Fitting a nanobody to a heavy-metal-associated domain

The surface this nanobody covers is a helix and the neighbouring strands of a heavy-metal-associated domain-containing protein from Alcaligenaceae. Every structure and binding outcome here comes from computer prediction, not measurement.

Target sequence: MNTYPQTLTWTVRNLNCSGCASRLLRLLNAQDGVIEARVEVDTKNVELDFDPRRSNPETLRHAIEAGGFAV

Starting nanobody: DVQLVESGGGLVQAGGSLGLSCAASGTISNIKMMGWYRQAPGKQREMVATSPRSGSALYADSAKGRFTISRDNAKNTVYLQMNSLKPEDTAVYYCNYFSAAGPDNEEDYWGQGTQVTVSS

The predicted pose of the binder on its target:
């Protein structure tokens, strides 16, 4: 069975500063199954690669919301 | 225990430049983020620049256009080039590596700090 990293992208509506973006990246990088995360503050886009055997989009979205970010 | 060691700090005149580097005393696996923070006396530690493994670096507003973070992933080394230094940049600068080996195995590594003093 081949399992690929999958990529997710969200716009985070309240991502207004670089310090906030840094906190979001640390939160995401701490989640099980997250391989890489990156953010563009100017567009408020966050992109991450994850292992679908260890996580899923809903779990990751809930983690973002629990951290106080609006997706 | 693995320790991070900063180098490159010192005393410099306003308008000058300094380059900081950070190396680990051993192996750290799965480093997700590398960054630089600073703390001036009586102030909270603040992010200066942080670099995810891929994608754009993040900079504090006070650093944009003057400071550049770069990293050498092969050597697990991070650098901060600081140009157009101002007395307000005077602080102890800390490097930080964030690794995550699993959901309960996140680790923050911090250096001991290097003093940067910018005189007017």
């Amino acid at each position: 069975m081949n399992t690929y990293p999958q990529t997710l992208t969200w716009t985070v509506r309240n991502l207004n500063c670089s310090g906030c973006a840094s906190r979001l990246l640390r939160l995401l990088n701490a989640q099980d199954g997250v391989i890489e995360a990156r953010v563009e503050v100017d567009t408020k886009n966050v992109e991450l690669d994850f292992d679908p055997r260890r996580s899923n989009p809903e779990t990751l979205r809930h983690a973002i919301e629990a951290g106080g970010f609006a997706v | 225990d693995v320790q991070l060691v900063e180098s490159g700090g010192g005393l410099v005149q306003a308008g000058g430049s300094l380059g900081l580097s950070c190396a680990a005393s051993g192996t750290i696996s799965n480093i997700k983020m590398m960054g630089w923070y600073r703390q001036a006396p009586g102030k909270q530690r603040e992010m200066v620049a942080t670099s995810p493994r891929s994608g754009s670096a993040l900079y504090a507003d006070s650093a944009k256009g003057r400071f550049t973070i770069s990293r050498d992933n092969a050597k697990n080394t991070v650098y901060l080039q600081m140009n157009s230094l101002k007395p307000e940049d005077t602080a102890v600068y800390y490097c930080n590596y964030f690794s995550a080996a699993g959901p309960d195995n996140e680790e923050d590594y911090w250096g001991q700090g290097t003093q940067v003093t910018v005189s007017s």

Residues are numbered sequentially along each chain, without an antibody numbering scheme. The target's helix presents Ser18, Ala21, Ser22, Leu25, Arg26, Asn29 and Ala30, and the strand beside it carries Glu36 and Arg38. Each round mutates the template, the best design so far, and is compared with it.

1. Is the Pro52Thr and Glu107Tyr variant predicted to bind more tightly than the template? Result: yes, it is. In CDR2, Pro52 rests against the target's Leu25, whereas threonine packs against the target's Glu36 and hydrogen bonds to it. Position 107 in CDR3 has no lasting contact either way. A hydroxyl suits an acidic partner, making Thr52 the likelier contributor, though neither mutation is tested alone. Both carry forward.

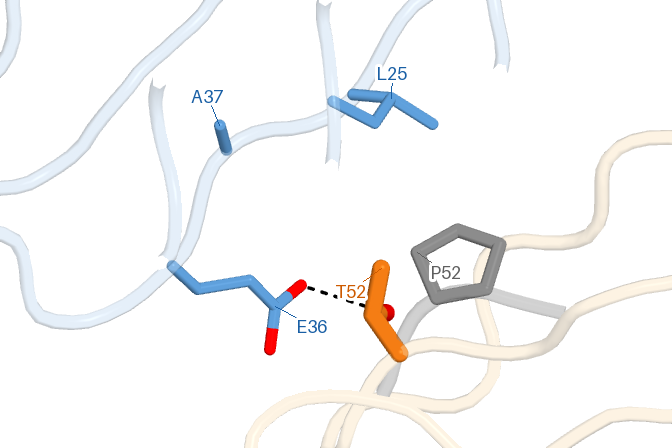
Pro52Thr beside the target's Leu25, Glu36 and Ala37, with the old side chain gray, the new one orange and target residues blue. Each close-up shows one of several predicted models, with close polar atoms joined by dashes; some don't hold up in repeat predictions, and the text doesn't count them.

2. If you try Leu58His with Phe98Gln, what should you anticipate? Result: a steep decline in predicted binding. Leu58 in CDR2 lies against the target's Ala21, Ser22, Leu25 and Val39, while Phe98 in CDR3 covers its Arg26 and Ala30. Making both more polar plausibly weakens two anchors at once, but the variant has no reliable modelled position from which to read new contacts.

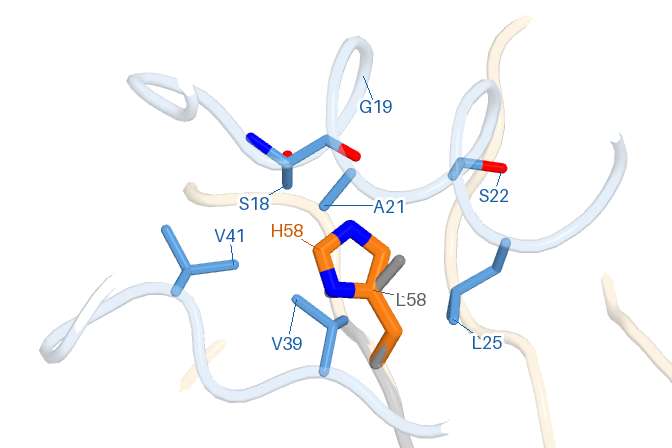
Leu58His, overlaid on the earlier design's pose, near the target's Ala21, Ser22, Leu25 and Val39.

3. Suppose the template acquires Arg53Ala and Leu58Asn: which way does modelled binding move? Result: downward. Position 53 in CDR2 only grazes the target's Glu36, before and after. Asn58 merely brushes the mostly nonpolar target patch that leucine packs against, which suggests a polar amide is a poor substitute, although Ala53 may share the cost.

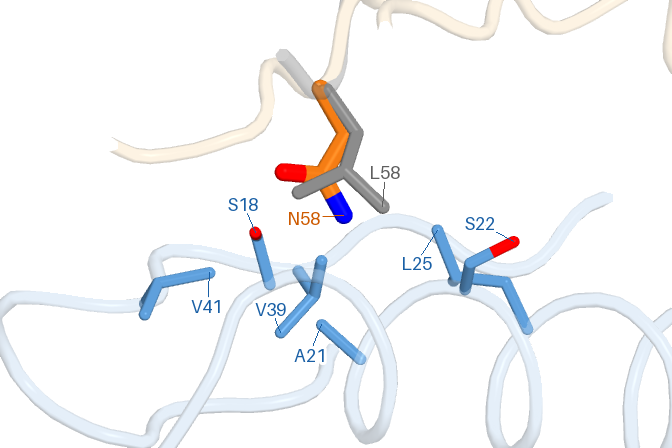
Leu58Asn with the target's Ala21, Ser22, Leu25 and Val39.

4. What is the expected affinity change for Lys32Arg with Leu58Phe? Result: a large decrease. In CDR1, Lys32 packs against the target's Asn29, while arginine hydrogen bonds to that residue's backbone. Phe58 keeps the target's Ala21 and Leu25 but trades Ser22 and Val39 for Ser18 and Val41. The binder's Ser54 also loses its backbone hydrogen bond to the target's Glu36, so the bulkier residues may be displacing CDR2.

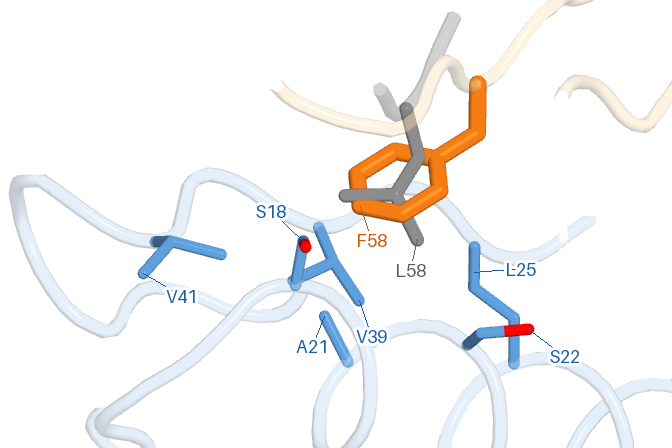
Leu58Phe among the target's Ser18, Ala21, Leu25 and Val41.

5. Does Gly102Asn push predicted affinity up or down? Result: neither direction, it seems. Glycine and asparagine at this CDR3 position both just skim the target's Ala30. The binder's Pro103 gains packing against Ala30, with no evident benefit, and the template keeps its glycine.

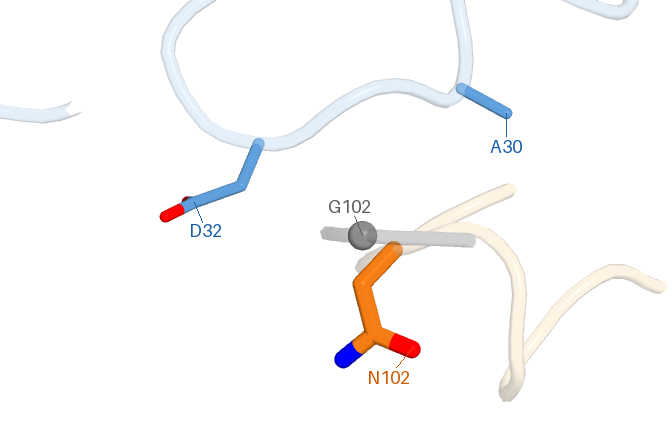
Gly102Asn near the target's Ala30 and Asp32.

6. Is it correct to say that Ser56Arg with Leu58Val outperforms the template? Result: no, it is predicted to underperform. Ser56 in CDR2 sits against the target's Arg38, and arginine keeps that contact while bringing two positive charges together. The shorter Val58 packs only against the target's Ser18, giving up leucine's patch. Either repulsion or lost packing could explain the drop.

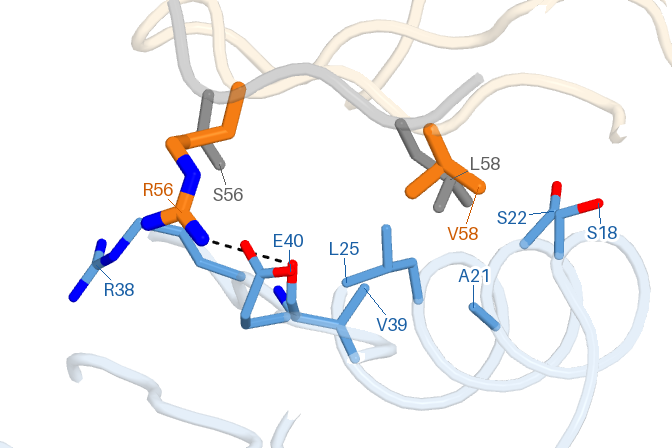
Ser56Arg and Leu58Val with the target's Ser18, Ala21, Leu25 and Arg38.

7. Does the Lys32Arg and Thr52Tyr variant bind more tightly than the template? Result: no, predicted binding is far weaker. Arg32 hydrogen bonds to the backbone of the target's Asn29 and Val34. Tyr52 spreads over the target's Leu25, Glu36 and Arg38 but lacks threonine's hydrogen bond, and the binder's Leu58 comes off the target's Ala21 and Ser22. New hydrogen bonds elsewhere apparently cannot make up for the altered fit.

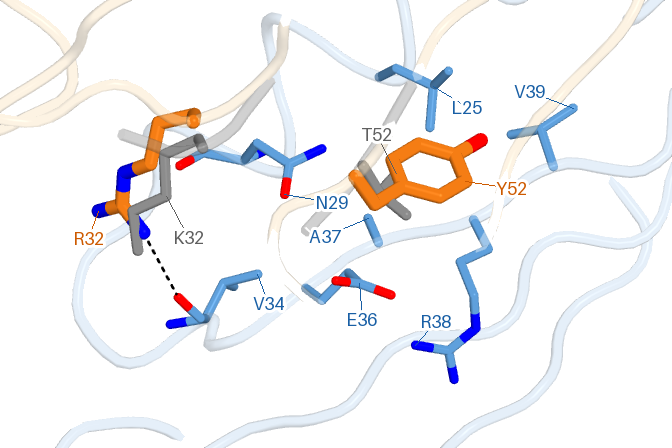
Lys32Arg and Thr52Tyr with the target's Leu25, Asn29, Val34, Glu36 and Arg38.

8. What would you anticipate from Ser54Asp with Tyr59Ile, both in CDR2? Result: a sharp decline in computed binding. Ser54 hydrogen bonds to the target's Glu36 through both backbone and side chain. Aspartate loses those bonds and sets a negative charge beside the glutamate, and the binder's Thr52 loses its hold too. Ile59 gains a backbone hydrogen bond to the target's Ser18, which tyrosine only grazes, so repulsion is the likelier cause.

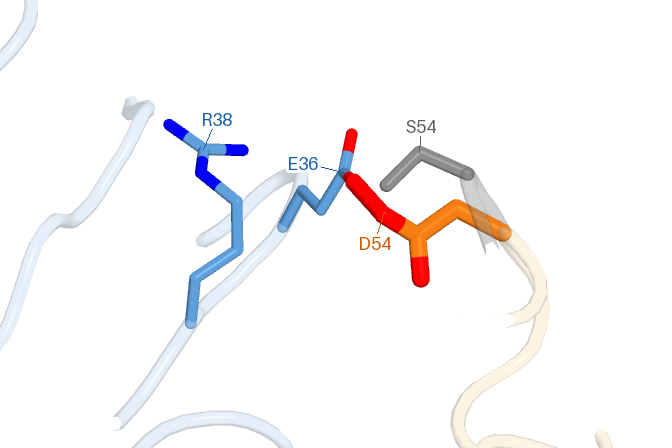
Ser54Asp beside the target's Glu36 and Arg38.

9. If the template acquires Met33Phe, where does predicted binding go? Result: a long way down. Met33 in CDR1 nestles against the target's Leu25 and Arg26. With phenylalanine, no dependable binding arrangement emerges. Both side chains are hydrophobic, so the problem is probably shape, with a broad, rigid ring unable to fit where a slimmer chain does.

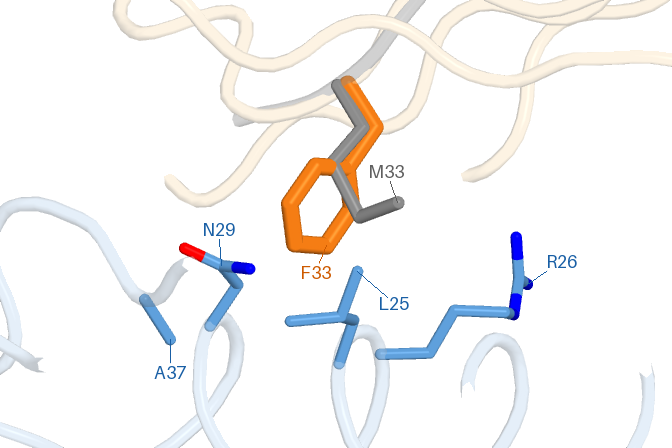
Met33Phe, overlaid on the earlier design's pose, near the target's Leu25, Arg26 and Asn29.

10. What affinity change is expected for Lys32Tyr? Result: a large decrease. Tyrosine packs against the target's Asn29 just as lysine does, so the contacts do not explain the loss. The ring may simply lack lysine's flexible reach and charged tip.

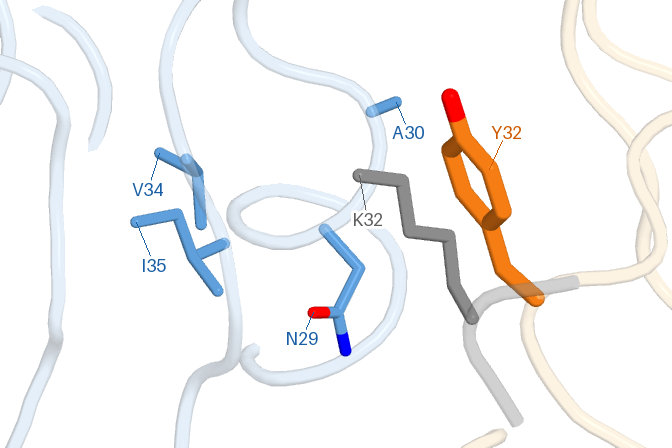
Lys32Tyr with the target's Asn29, Ala30, Val34 and Ile35.

11. Would Lys32Asn push modelled affinity up or down? Result: down, and heavily. The shorter asparagine hardly reaches the target's Asn29, against which lysine packs. Length alone cannot be the rule, since the tyrosine and arginine variants also fare badly. The site seems to prefer lysine's particular combination of slimness, reach and charge.

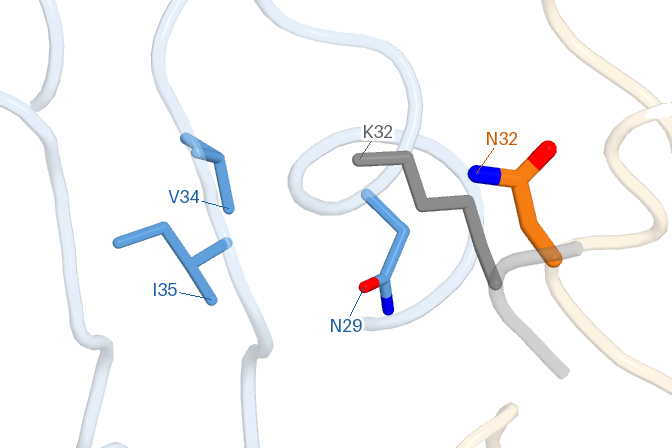
Lys32Asn near the target's Asn29, Val34 and Ile35.

12. Is it correct that Ser54Asn with Asp108Tyr outperforms the template? Result: no, it is predicted to do far worse. The mutations remove the serine hydroxyl that bonds to the target's Glu36 and the CDR3 aspartate that forms a salt bridge with its Arg26. The variant cannot be placed on the target with confidence, and either loss could be responsible.

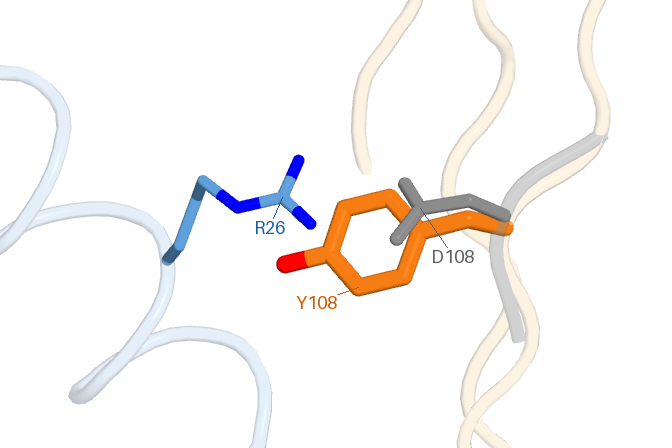
Asp108Tyr, overlaid on the earlier design's pose, beside the target's Arg26.

13. Does the Ala101Tyr and Gly102Asn variant bind more tightly than the template? Result: yes, predicted binding is tighter. In CDR3, Ala101 has no lasting contact, while tyrosine lightly touches the target's Ala30, Gln31 and Asp32. Asn102 now makes a backbone-to-backbone hydrogen bond with the target's Ala30 and packs against its Asp32. Since Gly102Asn alone changes little in round 5, tyrosine seems to matter, perhaps by positioning the loop. Both mutations join the template.

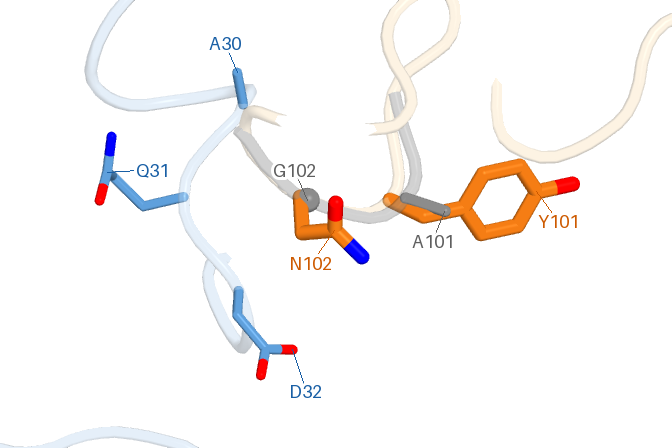
Ala101Tyr and Gly102Asn with the target's Ala30, Gln31 and Asp32.

14. If you try Met33Leu, what should you anticipate? Result: an improvement in predicted binding. Leucine keeps methionine's packing against the target's Leu25 and Arg26 but drops a contact with Asn29. The binder's Thr50 now meets Leu25, and its Asn96 hydrogen bonds to Arg26. A compact aliphatic side chain may let these neighbours settle in, which also fits the poor showing of phenylalanine. Leu33 carries forward.

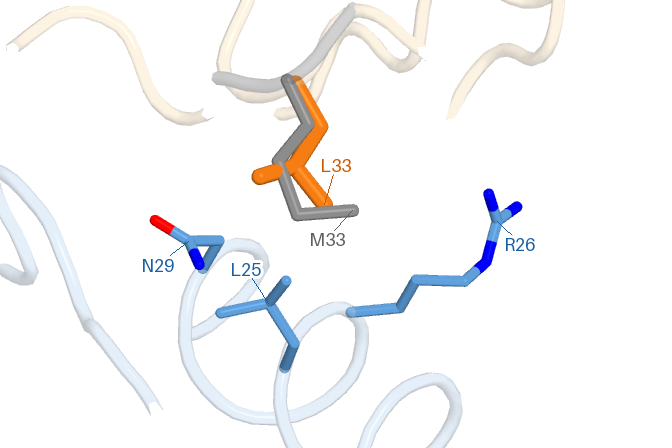
Met33Leu against the target's Leu25, Arg26 and Asn29.

15. Suppose the template acquires Phe98Asp: which way does computed binding move? Result: downward. Aspartate gains a salt bridge with the target's Arg26 but loses phenylalanine's packing on Ala30. The binder's Ala100 and Asn102 also lose their target contacts, though Tyr101 settles onto Ala30. The ring appears to support CDR3 in a way that an extra charge pair cannot replace.

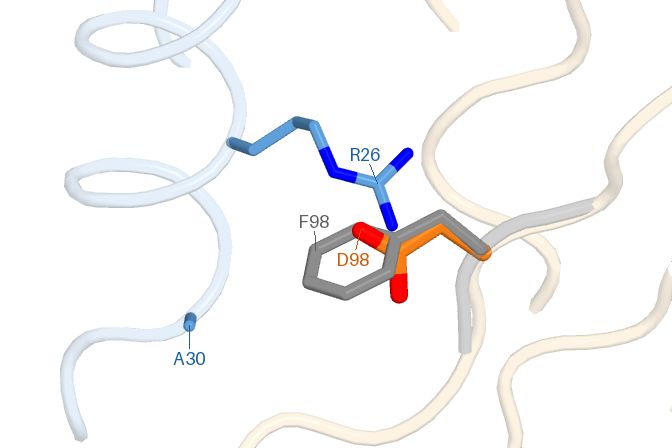
Phe98Asp with the target's Arg26 and Ala30.

16. What is the expected affinity change for Leu33Met with Thr52Asp? Result: a large decrease. Methionine regains the target's Asn29, but the binder's Thr50 leaves Leu25, undoing part of round 14. Asp52 replaces threonine's hydrogen bond to the target's Glu36 with two negative charges side by side. Both mutations probably contribute.

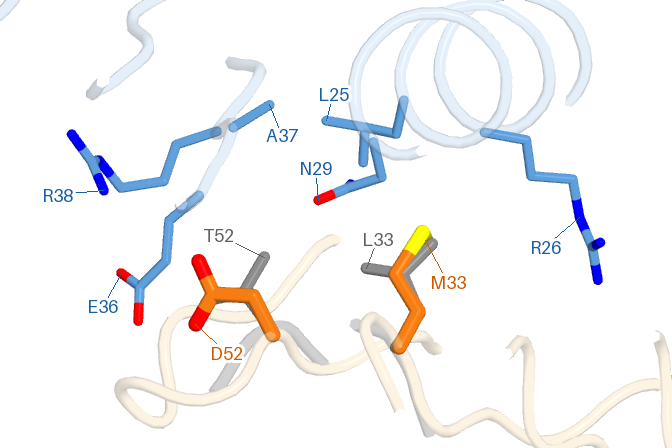
Leu33Met and Thr52Asp with the target's Leu25, Arg26, Asn29 and Glu36.

17. Does Leu58Pro push predicted affinity up or down? Result: down. Proline still packs against the target's Ala21 and Leu25 but misses Ser22, and the binder's Thr50 loses Leu25. This single mutation supports the idea that leucine's size and shape suit the patch, although proline may also strain the backbone.

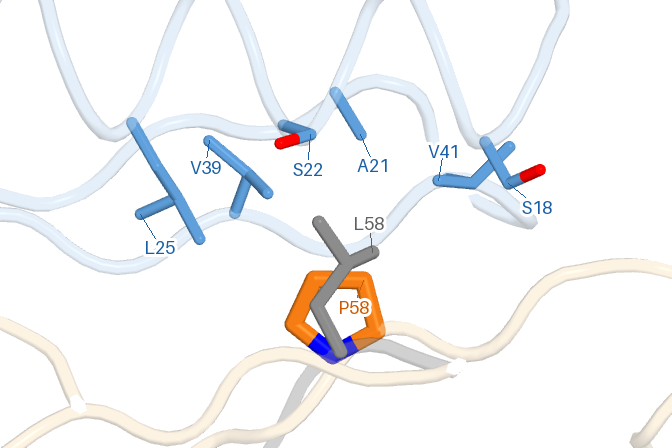
Leu58Pro near the target's Ala21, Ser22 and Leu25.

The best design overall comes from round 14 and carries Met33Leu, Pro52Thr, Ala101Tyr, Gly102Asn and Glu107Tyr. It is predicted to bind far better than the starting nanobody, with a confidently modelled interface.

Final nanobody: DVQLVESGGGLVQAGGSLGLSCAASGTISNIKLMGWYRQAPGKQREMVATSTRSGSALYADSAKGRFTISRDNAKNTVYLQMNSLKPEDTAVYYCNYFSAYNPDNEYDYWGQGTQVTVSS

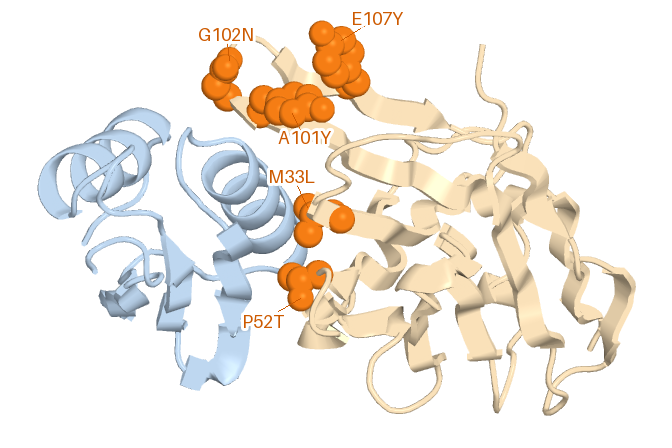
The whole final complex, with the target pale blue, the binder pale orange and side chains that differ from the start as orange spheres.

So what does this target want from a binder? Along the helix, the predictions favor well-fitted hydrophobic side chains: leucines at binder positions 33 and 58 around the target's Leu25, and phenylalanine at 98 over its Arg26 and Ala30. Arg26 also pairs with the binder's Asn96 and Asp108. At the helix end, they favor lysine at binder position 32 against the target's Asn29, and Tyr101 with Asn102 near its Ala30 and Asp32. On the strand, they favor small hydroxyl side chains, with the binder's Thr52 and Ser54 bonding to the target's Glu36.

The predictions argue against replacing the binder's Lys32, putting an aromatic ring at 33, or swapping Leu58 for proline or Phe98 for aspartate. With less certainty, because these mutations come in pairs, they also discourage rings at binder positions 52 and 58, polar or shorter residues at 58, acids facing the target's Glu36 and a positive charge facing its Arg38.